User: The target is the putative Se/S carrier protein-like domain-containing protein from a Clostridiales bacterium.

Target sequence: MNDYIIAVFSLRTSTMQFNSALNRGGVKSLVIETPKAASASCGISVRFDIKNLERAKDILKQSGIKNFVRFYRVSFMYNQTRLTPVN

Starting minibinder: PISEFSDYNLKILLRILIQILNYDDFDFEAFFRASSFDSDESFSVFFEVKSAADGGDSKERISELLMEVLEELDRREQ

Modelled complex:
């Protein structure tokens, strides 16, 4: 399994709005259950390919969607899932 | 009402709704037949999904049901 990015929000409506905004903007994205390591309170996140990180950041800023927490890179190394904050 | 579903069946419902939201051709009926539901709740779970999926605005209905399920699961974790 390849590494990917998740965008974490504190509100579910914000998560759904961002997933929609990414797909409308040509960034293929999926809603997923948030990995437990992320400490996200809303339970779902938006997953997308690492190559689209800068474009996803631009879409987020232009959208005005509130309650963004952070991006994480999800890695699968040493038989463990690891979340690394990404700016 | 989803408030009456077991935690187990709510988690299955959550996963089905996420798949429907992400993939246009997900066959949730086949998934239901393969799943080990509590028989008393299986019709309610199935009909909730089918009712939301059959409309012309199915993505909106699926999204609304997903958020309701997540809210109920959060409430149970209190």

Every structure and outcome here is a computed prediction, with no binding measurements behind it.

What do the binder swaps R15K, I18V and L21K do? R15 grazes the target's E33, I18 grazes its V31 and E33, and L21 packs against its M16 and V31.

Reply: This variant is predicted to impair binding. The pose shifts: K15 forms a salt bridge with E33, V18 rests on V31, and K21 keeps only M16. Placing a charge beside that nonpolar patch may outweigh the new bridge. The starting design remains the baseline.

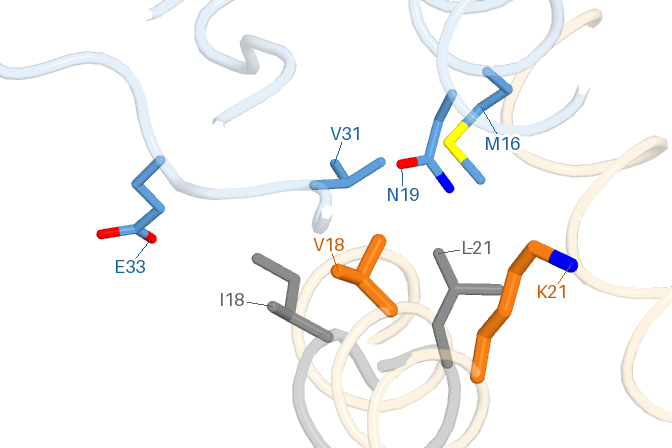
L21K and I18V near target M16, N19, V31 and E33, with old side chains gray, new ones orange and target residues blue. Each close-up shows one of several predicted models, with close polar atoms joined by dashes; the description keeps to bonds found in a majority of the models.

User: What about S63L? The serine just brushes the target's M16.

Reply: Predicted binding is reduced, and the swap is dropped. No reliable pose emerges, so the contacts cannot explain why.

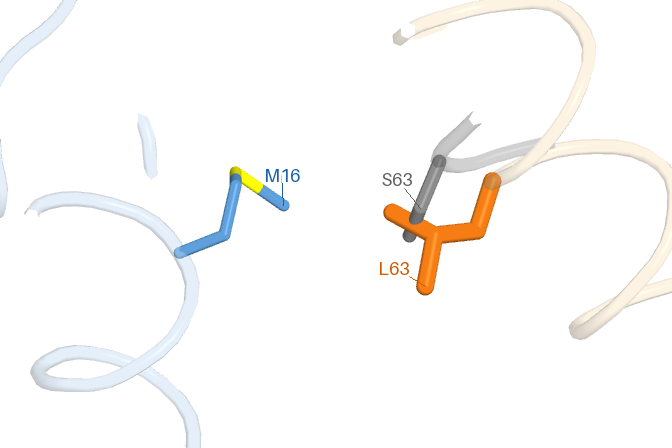
S63L beside target M16.

User: And N22W, L70W and D74S? N22 touches the target's L30 and hydrogen-bonds to its V31 backbone, L70 packs against its R12 and I44, and D74 forms a salt bridge with R12.

Reply: Together they are expected to hurt badly, so the baseline stays. The placement becomes uncertain. Lost polar anchors or crowding by the tryptophans could be responsible.

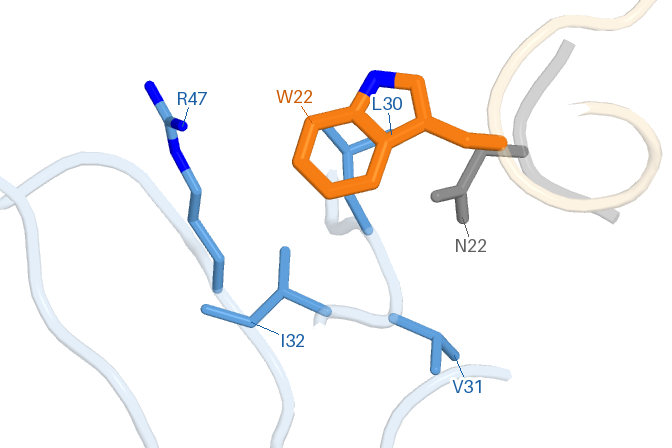
N22W, overlaid on the earlier pose, with target L30, V31, I32 and R47.

User: How do L14Q, Q19G and E71I fare? L14 lies against the target's E33, Q19 has no steady contact, and E71 grazes the target's R12.

Reply: Predicted binding is improved, making this the baseline. In a shifted pose, Q14 hydrogen-bonds to R12, I71 brushes target T13, and G19 makes no lasting contact. Binder M67 and L70 gain target M16 and L73 gains R12, while L21 loses its packing. Glutamine plausibly suits these charged surroundings better than leucine, though no swap is tested alone.

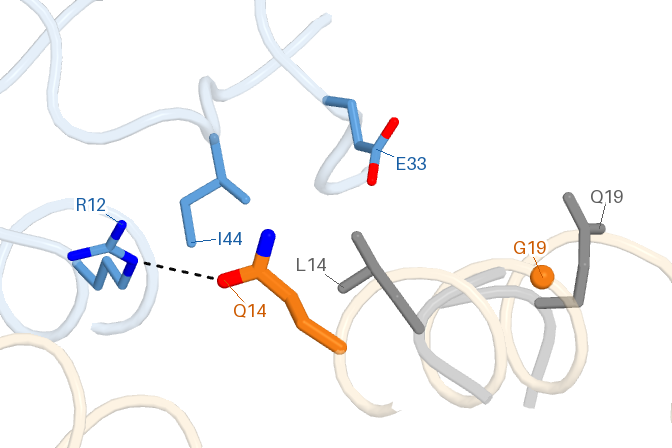
L14Q and Q19G with target R12, E33 and I44.

User: What happens with R15K, N22Q and L73F? R15 now forms a salt bridge with the target's E33, N22 bonds to its V31 backbone, and L73 packs against its R12.

Reply: Predicted binding falls sharply, and none is kept. There is no dependable pose. Even similar side chains differ in reach and shape, which may matter at these contacts.

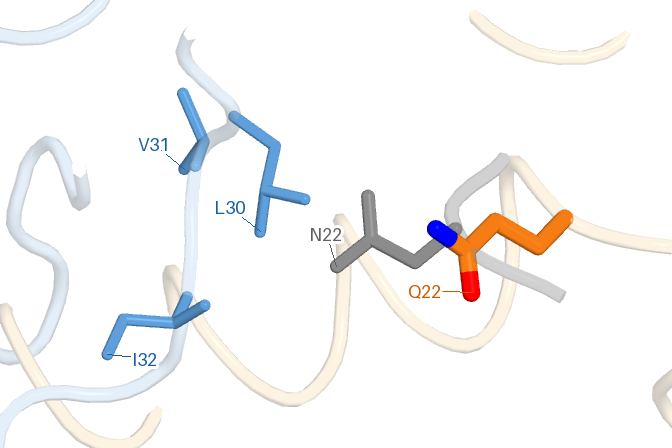
N22Q, overlaid on the earlier pose, with target L30, V31 and I32.

User: What of R15Y, N22L, L70M and Q78L? R15 and N22 hold those same partners, L70 touches the target's R12, M16 and I44, and Q78 skims its L11.

Reply: The set is predicted to impair binding severely and is discarded. The model cannot place it confidently. Tyrosine cannot form the salt bridge, nor leucine the side-chain hydrogen bond, which offers a likely explanation.

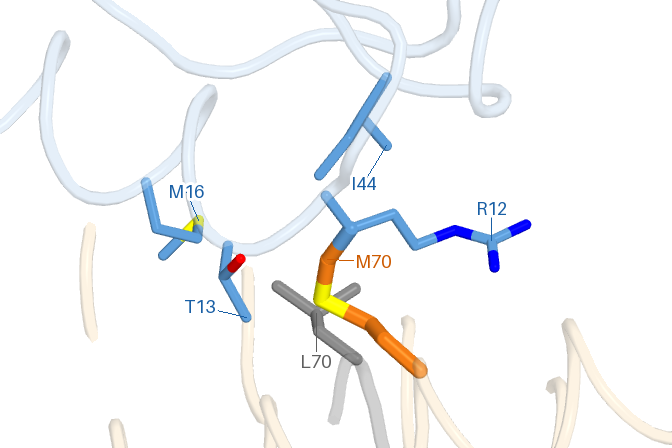
L70M among target R12, T13, M16 and I44.

User: And L73A alone, where the leucine lies against the target's R12?

Reply: It is expected to hurt greatly, so leucine stays. A73 still touches R12, but binder L70 loses target I44, and binder L17 and N22 pick up target M16 and L30. Alanine probably covers too little of the arginine's nonpolar stem.

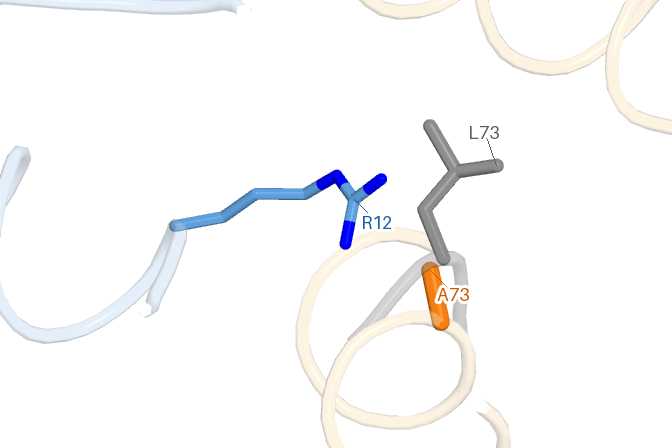
L73A beside target R12.

User: How about I18F, L73W and Q78F? These positions touch the target's V31, R12 and, faintly, L11, respectively.

Reply: Predicted binding is much reduced, and the baseline holds. With no trustworthy pose, crowding by the aromatic rings is only a guess.

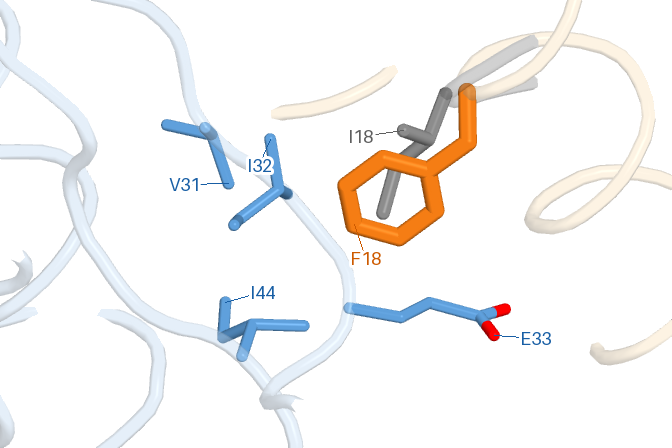
I18F with target V31, I32, E33 and I44.

User: What does I62L do? I62 has no steady target contact.

Reply: Predicted binding is essentially unchanged. Leucine makes no steady contact either and is chemically similar. I62 is retained.

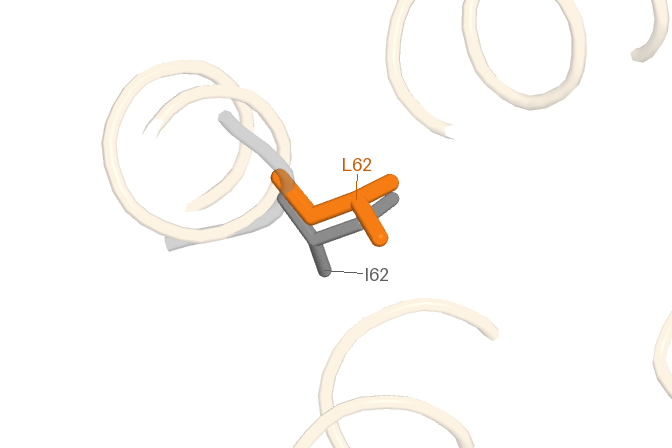
I62L, with no target residue near enough to draw.

User: And L70A? The leucine packs against the target's R12, M16 and I44.

Reply: This swap is predicted to improve binding and joins the baseline. A70 keeps only R12, and binder D74 loses its salt bridge there. However, binder I18, N22 and L66 gain target I32, L30 and M16, respectively. A smaller side chain probably lets both contacting helices settle better.

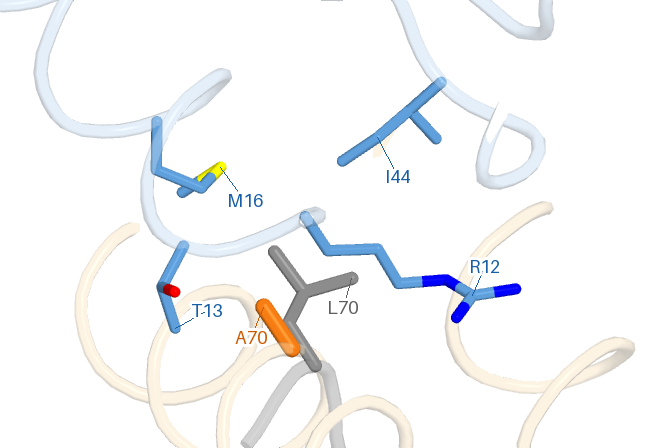
L70A among target R12, T13, M16 and I44.

User: What about N22F, L73Y and E77D? N22 touches the target's L30 and bonds to its V31 backbone, L73 lies on its R12, and E77 forms a salt bridge with R12.

Reply: They are expected to hurt considerably and are left out. F22 packs against L30 and V31 without the hydrogen bond, Y73 stays on R12, and D77 loses contact. Aspartate may be too short, and ring packing may not replace the lost polar bonds.

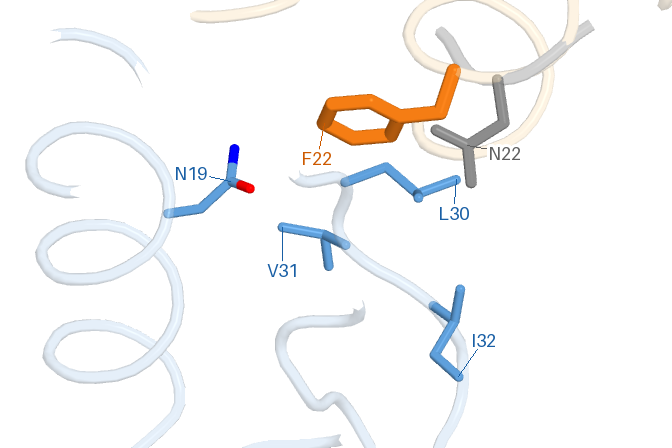
N22F with target N19, L30, V31 and I32.

User: How do F31A, A53V and S63L fare? Binder F31 and A53 lack steady contacts, and S63 brushes the target's M16.

Reply: The combination is expected to help and becomes the baseline. L63 only grazes target M16 and N19, and the others still lack steady contacts, which explains little. S63L alone was predicted to impair binding in the starting design, so the accompanying swaps or the changed baseline may matter.

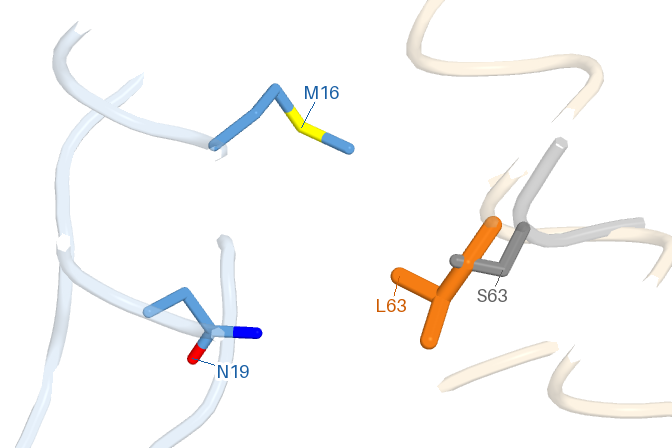
S63L beside target M16 and N19.

User: And D7K, K11L, S36D and R76L? Binder K11 sits near the target's likewise positive R12, and the rest have no steady contact.

Reply: Predicted binding is improved, and all are carried forward. Binder L11 brushes R12, binder L66 gains target V31, and the other swapped residues make no lasting contact. Relief of charge repulsion is a plausible cause, though K11L is not tested separately.

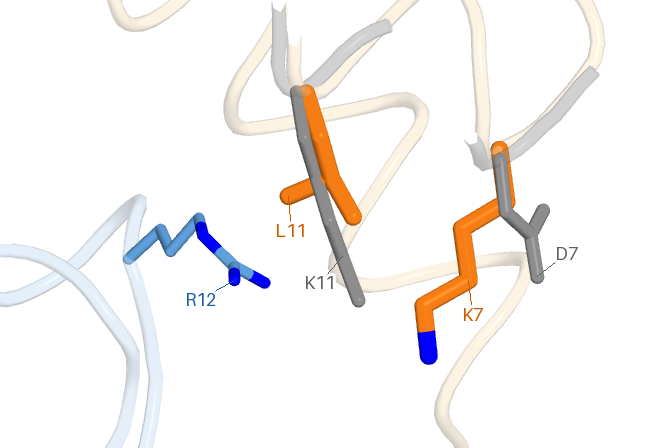
K11L and D7K with target R12.

User: What does I71V do? I71 now packs against the target's T13.

Reply: It leaves predicted binding about the same, and I71 stays. Valine also packs against T13, suggesting that the extra carbon adds little.

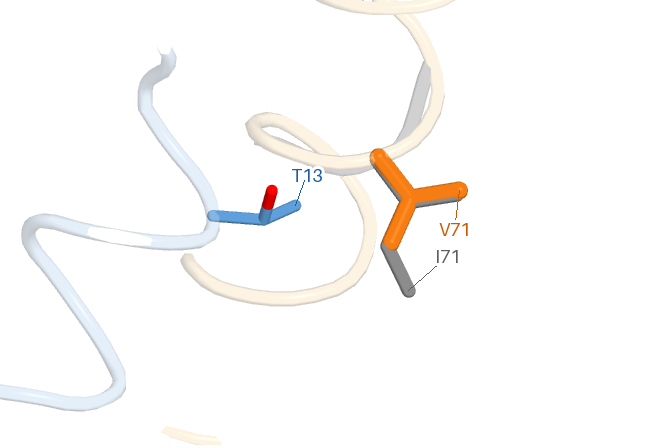
I71V beside target T13.

User: What about Q14R, L73A and D74E? Q14 bonds to the target's R12 and touches its I44, and L73 lies on R12. D74 packs against target L11 and R12, and hydrogen-bonds to the R12 and T13 backbone and the T13 side chain.

Reply: This variant is predicted to impair binding heavily and is set aside. No convincing pose results. L73A was already unfavorable alone, arginine may repel R12, and glutamate may be too long for aspartate's hydrogen bonds.

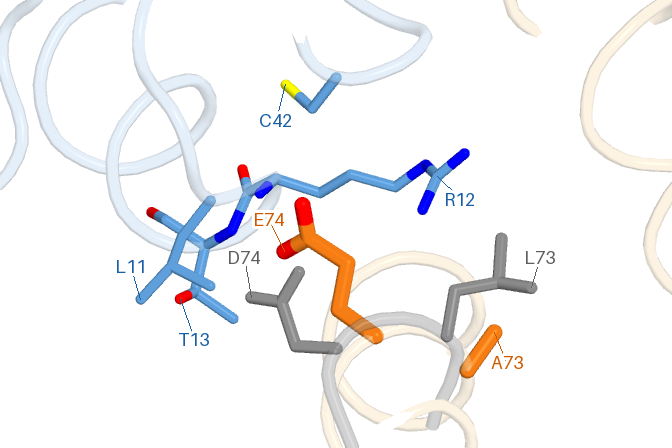
D74E and L73A, overlaid on the earlier pose, with target L11, R12, T13 and C42.

User: And L66A, A70L and E77N? L66 packs against the target's M16 and V31, A70 touches its R12 and T13, and E77 forms a salt bridge with R12.

Reply: Predicted binding drops steeply, so the baseline stands. A66 loses contact, L70 touches R12 and M16, and N77 merely grazes R12 and target C42. Lost nonpolar packing, lost charge pairing and restored bulk at position 70 could each contribute.

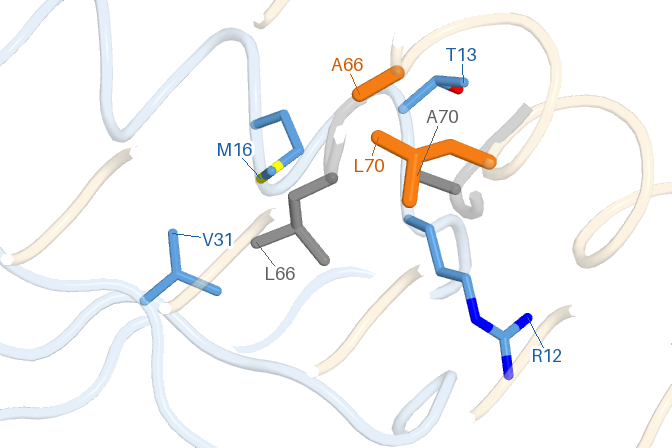
A70L and L66A with target R12, T13, M16 and V31.

User: Which design is best overall, and what does this target want?

Reply: The best carries D7K, K11L, L14Q, Q19G, F31A, S36D, A53V, S63L, L70A, E71I and R76L. Its interface is confidently modelled, and its predicted binding is far better than the starting design's.

Final sequence: PISEFSKYNLLILQRILIGILNYDDFDFEAAFRASDFDSDESFSVFFEVKSAVDGGDSKERILELLMEVAIELDRLEQ

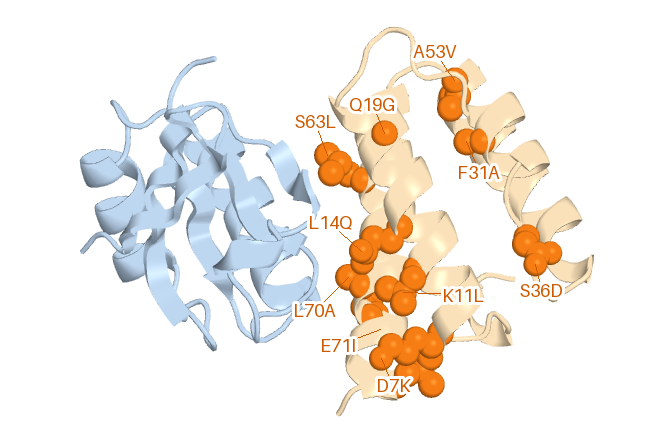
The final complex, with the target pale blue, the binder pale orange and side chains that differ from the start as orange spheres.

The predictions favor surrounding the target's R12 with binder residues: Q14 for a hydrogen bond, E77 for a salt bridge, L73 for packing, and D74 for hydrogen bonds to the backbone there and to target T13. Binder position 70 does best small, while 71 accepts isoleucine or valine. Nonpolar L66 and M67 cover the target's M16. Along the target's strand, the favored binder residues are R15 pairing with E33, I18 packing against I32, and N22 bonding to the V31 backbone.

The predictions argue against shrinking L73 to alanine. Less certainly, because the swaps come in groups, they disfavor replacing N22, shortening or neutralizing E77, putting aromatic rings at 18, 70 or 73, and placing positive charge near the target's R12.